Q: How can a small helical protein cover exposed hydrophobic side chains while also satisfying the polar backbone of a neighbouring strand? That is the problem posed by this site on a monooxygenase from Actinomycetota.

The target sequence is: MTATREVGVDLQESGEDVRRMVTAIEKDNPGMRVTHLPGLIKVNSPGKLVIKRETIEDELGREWETHEFQLSIVSYYGNISDYDDDEIVISWDH

The starting 90-residue minibinder is: MSEIERQVIKAIDYFKKNPKKKPSKKEIEFFSKLIELAKKNNKYPKYVMANLEFTLAGVLKLPGIPEEYYEELSNIIIFRLEQILDEIEN

A model of the two together, with the target as the first chain:
């Protein structure tokens, strides 16, 4: 039963930086949902989730490279369908 | 069969047999080596290797994740690794 084809990412709850990252991701993904669990932050978005370097850097107040997302991610639902210096996209397309 | 393909199959089998298990130090070393193989691979499309890298980056974090999430995470990991394996084989 897949009435909505959601994508998502689970991030390790590790402190303020990951929470600021979630704020940045929320800004770039209207309609996404955030669920805070012990030790884990679950992010879900209908159809597509975009993680943009520029928005993340603005929220963190420092340089951040898209490959650094590997330091935060625990799991994801969908496919990484775009991955370069500017953004990571998770969707069911490839 | 390529080395990376063999190791992905091994990883799938591990999670199917141990869905609730915290990986040992030796098991984490195995997954770390697989990430390095993925980073150095130039035979398969970059997008396929990126998905392998991100999946395994998550696996390396399991020791720091509450164990009540392990079965759910293992199912997600298996699903992702099976898709990656299918992409490698095609």
């Amino acid at each position: 039963m897949t009435a909505t084809r959601e994508v998502g990412v689970d991030l390790q709850e590790s402190g303020e930086d990951v929470r600021r990252m979630v704020t940045a991701i929320e800004k770039d993904n209207p309609g996404m949902r955030v669920t805070h669990l012990p030790g884990l932050i679950k992010v879900n978005s209908p159809g597509k989730l975009v993680i943009k370097r520029e928005t993340i850097e603005d929220e963190l107040g420092r340089e951040w490279e898209t490959h650094e997302f590997q330091l935060s991610i625990v799991s994801y639902y969908g496919n990484i369908s775009d991955y370069d210096d500017d953004e990571i996209v998770i969707s069911w397309d490839h | 069969m390529s080395e990376i393909e063999r190791q992905v199959i091994k990883a799938i089998d591990y999670f199917k047999k141990n869905p609730k298990k915290k990986p040992s130090k030796k098991e984490i070393e195995f997954f770390s080596k697989l990430i390095e193989l993925a980073k150095k691979n130039n035979k398969y499309p970059k997008y396929v290797m990126a998905n392998l890298e991100f999946t395994l980056a998550g696996v390396l974090k399991l020791p720091g994740i509450p164990e009540e999430y392990y079965e759910e995470l293992s199912n997600i990991i298996i699903f992702r690794l099976e898709q990656i394996l299918d992409e490698i084989e095609n």

A: The binder meets the site mainly with its third and fourth helices. All structures and effects on binding here are computed predictions, not measurements.

Q: With the starting design as the reference, the first step is Glu53Arg. In helix 3, the glutamate hydrogen-bonds to target Gln70. What happens?

A: Predicted affinity is far lower. Arginine only grazes target Gln70 and Tyr83, and the hydrogen bond disappears, suggesting that this spot suits a shorter side chain that can accept one.

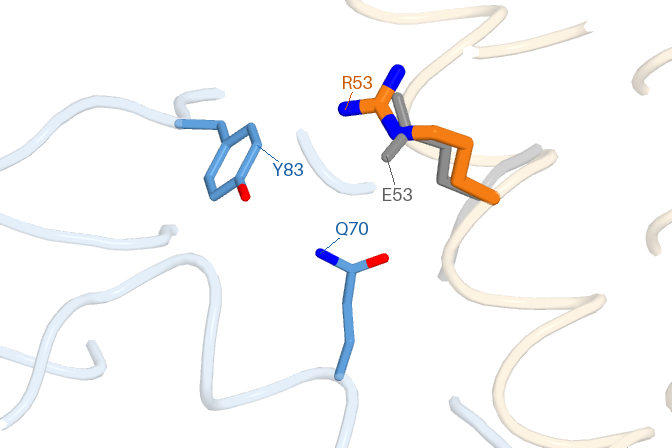
Glu53Arg is shown near target Gln70 and Tyr83, with the old side chain gray, the new one orange and target residues blue. The close-ups each come from a single predicted structure, whose polar contacts are dashed; some don't hold up in repeat predictions, and the text doesn't count them.

Q: What about Glu87Lys in helix 4, where the glutamate just brushes target His94?

A: It scores far below the reference, and the binder has no reliable placement. So faint an original contact does not explain the loss.

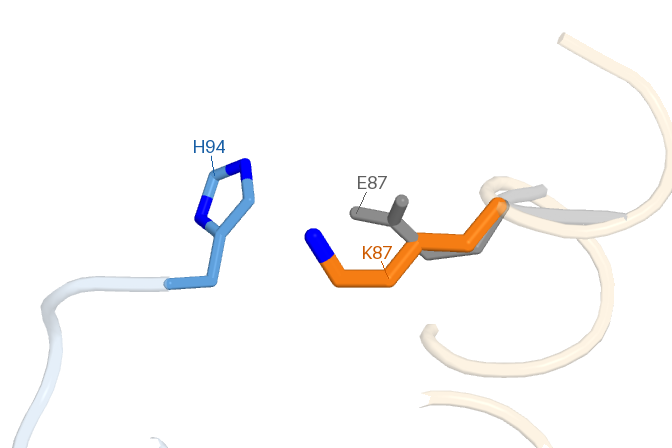
Glu87Lys is overlaid on the reference pose beside target His94.

Q: Binder Arg80, also in helix 4, rests against target Tyr76 and hydrogen-bonds to Asn79 and the Gly78 backbone. How does Arg80Tyr fare?

A: It is predicted to destabilize the complex greatly, leaving the pose uncertain. A rigid ring may be unable to reproduce those polar contacts.

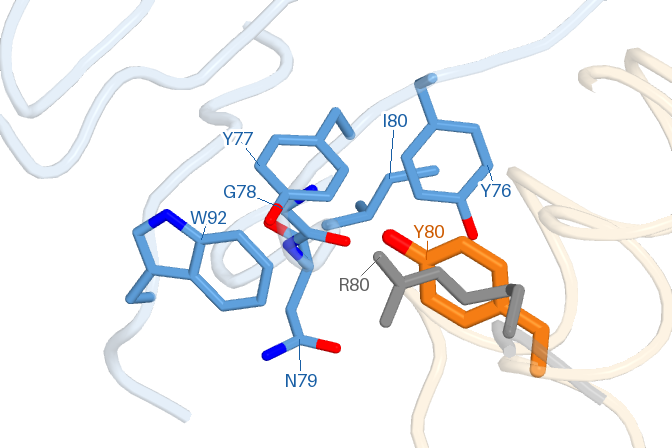
Arg80Tyr is overlaid on the reference pose near target Tyr76, Gly78 and Asn79.

Q: Take Asn51Val+Phe54Trp in helix 3. The asparagine hydrogen-bonds to target Tyr76 and the Ile80 backbone, while the phenylalanine sits among target Phe69, Gln70, Ile73, Tyr76, Ile80, Tyr83 and Ile88.

A: The pair comes out far behind in the prediction, with no dependable pose. Valine lacks a polar side chain and tryptophan may crowd the pocket, but their effects cannot be separated.

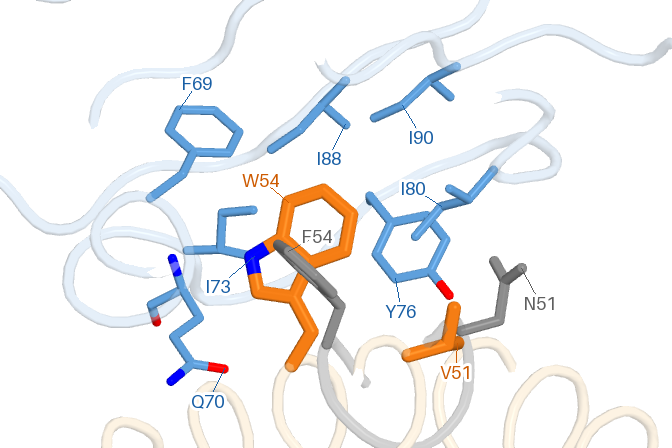
Asn51Val+Phe54Trp is shown with target residues including Phe69, Ile73, Tyr76 and Ile80.

Q: And Arg80Asn, placing a small amide where arginine meets target Tyr76, Gly78 and Asn79?

A: That is expected to reduce affinity sharply. No trustworthy pose emerges, though asparagine is plausibly too short to reach the target backbone.

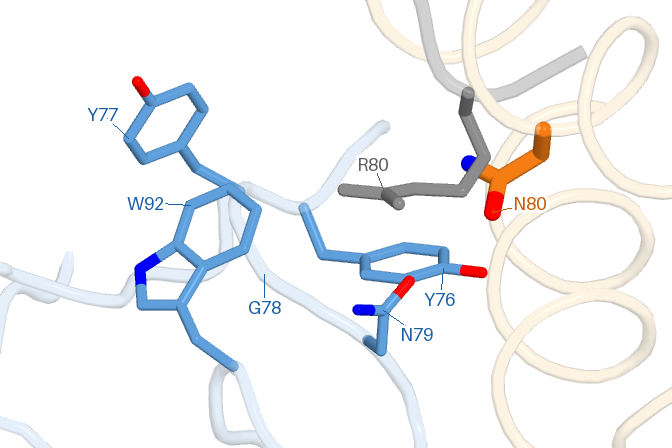
Arg80Asn is overlaid on the reference pose near target Tyr76, Gly78 and Asn79.

Q: Binder Ala57, in helix 3, lies against target Gln70. What does Ala57Trp do?

A: It scores far below the reference. Tryptophan still touches Gln70, but binder Phe54 loses target Phe69, and binder Lys61 loses target Gln12 and its bond to the Ile73 backbone. The added bulk probably dislodges these neighbours.

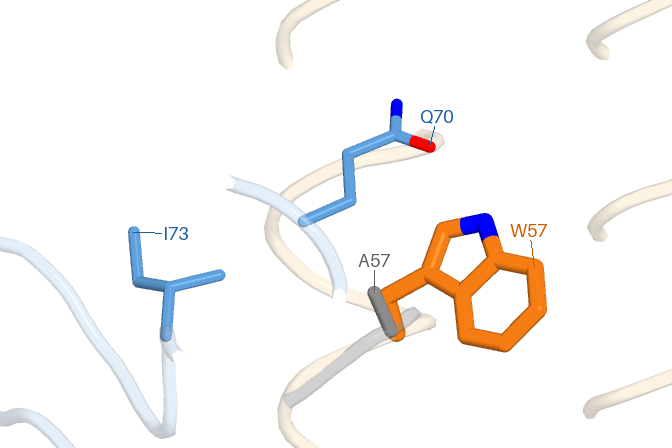
Ala57Trp is shown with target Gln70 and Ile73.

Q: What if the substitution is Arg80Gln, again replacing the arginine that contacts target Tyr76, Gly78 and Asn79?

A: Predicted affinity is higher, and this becomes the reference. Glutamine lies against target Tyr76 and hydrogen-bonds to the backbones of Tyr76 and Gly78, while binder Phe79 gains contact with target Tyr77. Longer than asparagine and more flexible than tyrosine, it seems to place its amide at a suitable distance without arginine's extra length.

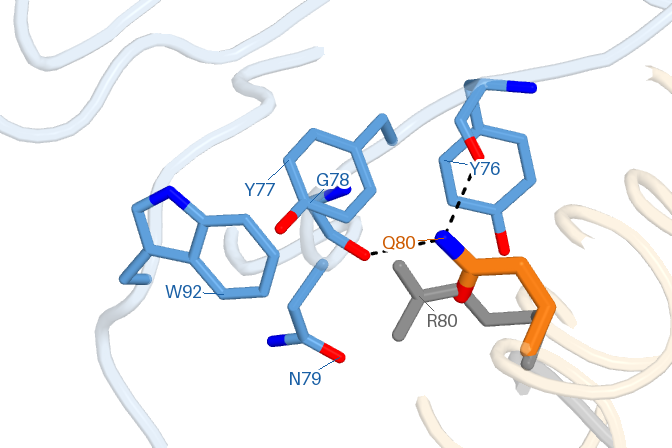
Arg80Gln is shown with target Tyr76, Tyr77, Gly78, Asn79 and Trp92.

Q: In helix 3, Lys61 touches target Gln12, Leu71, Ser72 and Ile73, and hydrogen-bonds to the Gln70 and Ile73 backbones. How does Lys61Tyr compare?

A: It is predicted to destabilize the complex severely. Tyrosine keeps only the contacts with Gln12 and Leu71, and binder Ile65 loses target Gln12. The ring apparently cannot replace an amine that donates to backbone carbonyls.

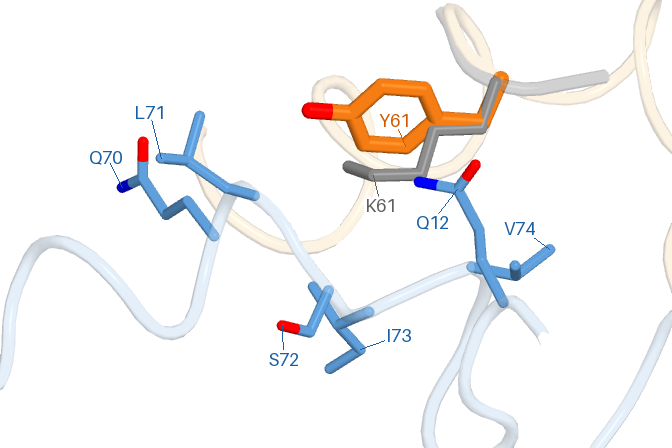
Lys61Tyr is shown with target residues including Gln12, Gln70, Leu71 and Ile73.

Q: Suppose Glu87Lys is made in the Gln80 design, where the glutamate still only skims target His94?

A: Predicted affinity is about the same, so the reference stays. Lysine hydrogen-bonds to target Asn79 while binder Tyr47 loses its packing against target His94, perhaps an even trade. A substitution's effect can depend on the surrounding sequence.

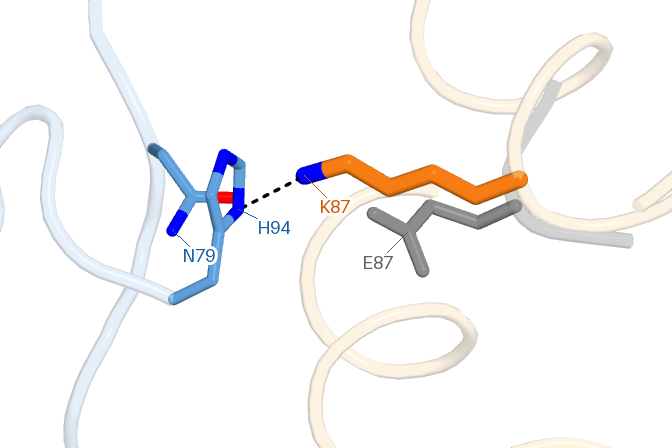
Glu87Lys is shown with target Asn79 and His94.

Q: What of Ala57Ser+Gln80Asn? The alanine touches target Gln70, and the glutamine bonds to the target backbone at Tyr76 and Gly78.

A: Together they come out far behind in the prediction, without a settled pose. The shorter amide may again fail to reach, although serine could also contribute.

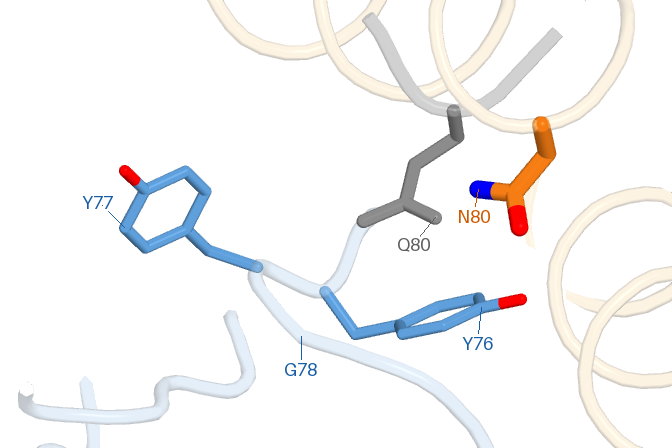
Gln80Asn is overlaid on the reference pose near target Tyr76, Tyr77 and Gly78.

Q: Tyr47, in helix 3, packs against target His94 and hydrogen-bonds to it. What follows from Tyr47Lys?

A: This step is expected to enhance affinity and is carried forward. Lysine instead lies against target Ser81 and bonds to its backbone. Its flexible chain probably reaches a more favorable partner there.

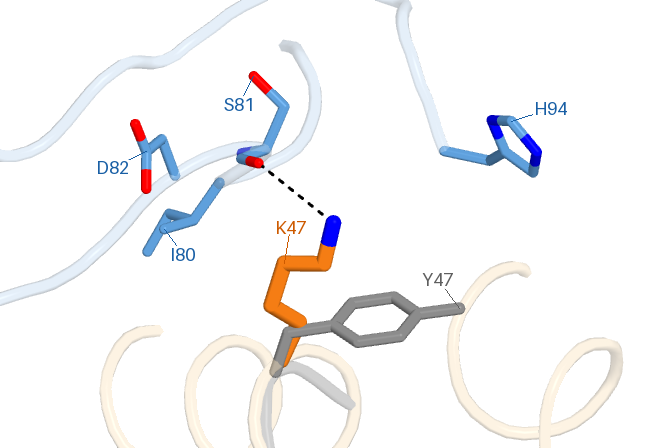
Tyr47Lys is shown with target Ile80, Ser81, Asp82 and His94.

Q: Consider Ile76Lys+Ile77Tyr in helix 4. Binder Ile76 only grazes target Asp10, Ser75 and Tyr76, and Ile77 has no consistent partner.

A: The pair scores above the reference and replaces it. Lysine forms a salt bridge with target Asp10, despite the like charge of target Lys42 nearby. Tyrosine hydrogen-bonds to the target Val74 backbone, and both touch target Ser75. These gains seem to outweigh a lost bond between binder Thr55 and target Tyr76, but neither substitution can be credited alone.

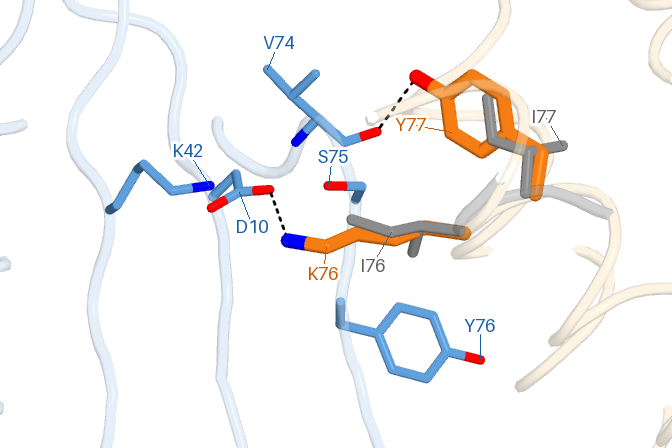
Ile76Lys+Ile77Tyr is shown with target Asp10, Lys42, Val74, Ser75 and Tyr76.

Q: Gly58, in helix 3, hardly contacts target Ile73 and Val74. What does Gly58Met bring?

A: Much lower predicted affinity. Methionine lies along target Ile73 through Tyr76, and some contacts form elsewhere, but binder Asn51 loses its bonds to target Tyr76 and binder Ala50 leaves target Tyr83. Filling this space likely shifts the helix.

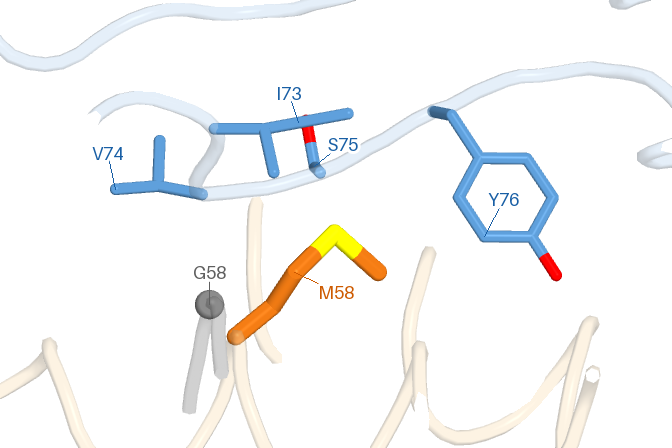
Gly58Met is shown with target Ile73, Val74, Ser75 and Tyr76.

Q: And Ile35Met in helix 2, where isoleucine just reaches target Gln70?

A: It scores about level with the reference and is not kept. Methionine's contact is equally faint, so the position seems peripheral, although binder Gln80 gains a hydrogen bond to target Tyr76.

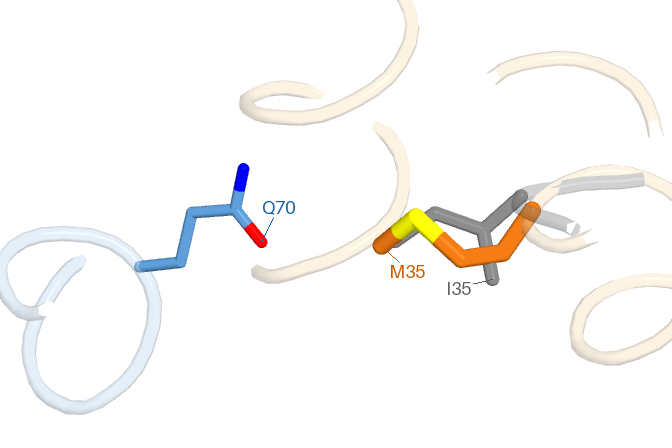
Ile35Met is shown beside target Gln70.

Q: Binder Asn51 now hydrogen-bonds to target Tyr76, Asn79 and the Ile80 backbone. How does Asn51Asp do?

A: It is expected to reduce affinity. Aspartate keeps the Tyr76 and Ile80 bonds but loses Asn79. Binder Glu87 also loses its bond to target His94, though binder Phe54 gains contact with target Tyr76. The site may prefer a neutral amide that both donates and accepts.

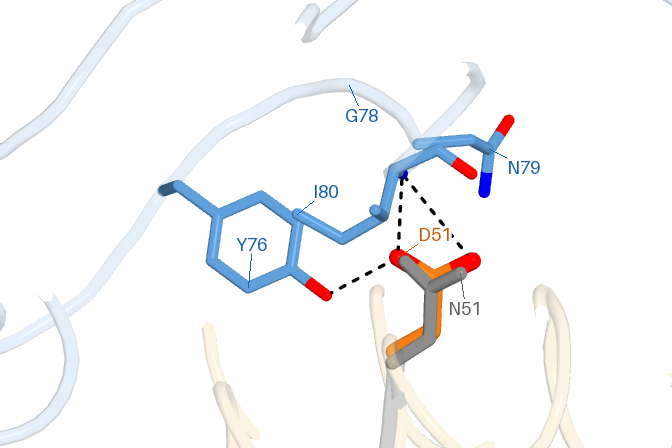
Asn51Asp is shown with target Tyr76, Gly78, Asn79 and Ile80.

Q: What about Phe54Gln, replacing the ring surrounded by target Phe69, Gln70, Ile73, Ile80, Tyr83 and Ile88?

A: It comes out far behind in the prediction. Glutamine hydrogen-bonds to target Gln70 but no longer reaches Phe69, Tyr83 or Ile88, and binder Glu53 loses its own bond to Gln70. New polar contacts probably cannot repay the lost hydrophobic burial.

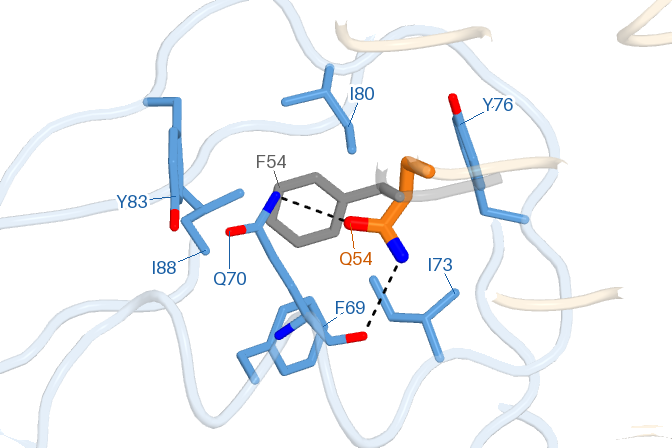
Phe54Gln is shown with target residues including Phe69, Gln70, Tyr83 and Ile88.

Q: Which design ranks highest overall?

A: The one carrying Tyr47Lys+Ile76Lys+Ile77Tyr+Arg80Gln. Its predicted affinity is far higher than the starting design's, and its interface is modelled with confidence.

Its sequence is: MSEIERQVIKAIDYFKKNPKKKPSKKEIEFFSKLIELAKKNNKYPKKVMANLEFTLAGVLKLPGIPEEYYEELSNKYIFQLEQILDEIEN

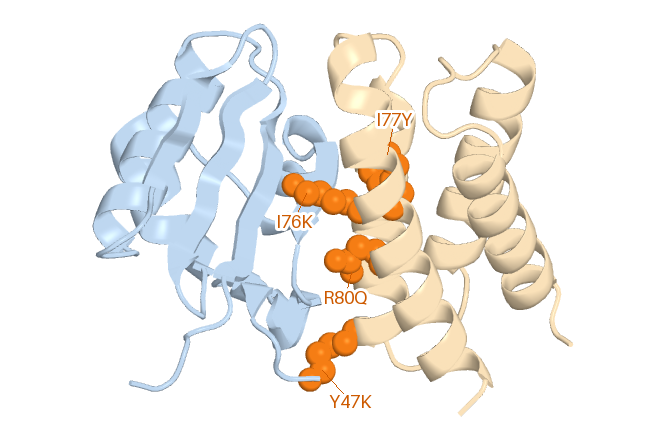
The whole final complex shows the target in pale blue and the binder in pale orange, with side chains that differ from the start as orange spheres.

Q: So what does this target want from a binder?

A: On helix 3, the predictions favor Phe54 in the hydrophobic pocket, a neutral amide at 51, glutamate at 53 facing target Gln70, and lysines at 47 and 61 reaching the target backbone. On helix 4, they favor glutamine at 80 for further backbone bonds, and Lys76 with Tyr77 as a pair facing target Asp10 and Val74.

They disfavor bulk at binder positions 57 and 58, a polar replacement at 54, arginine at 53, aspartate at 51, tyrosine at 61 or 80, and a shortened amide at 80. Added contacts appear to help mainly when they leave the interactions around Asn51, Phe54 and Lys61 in place.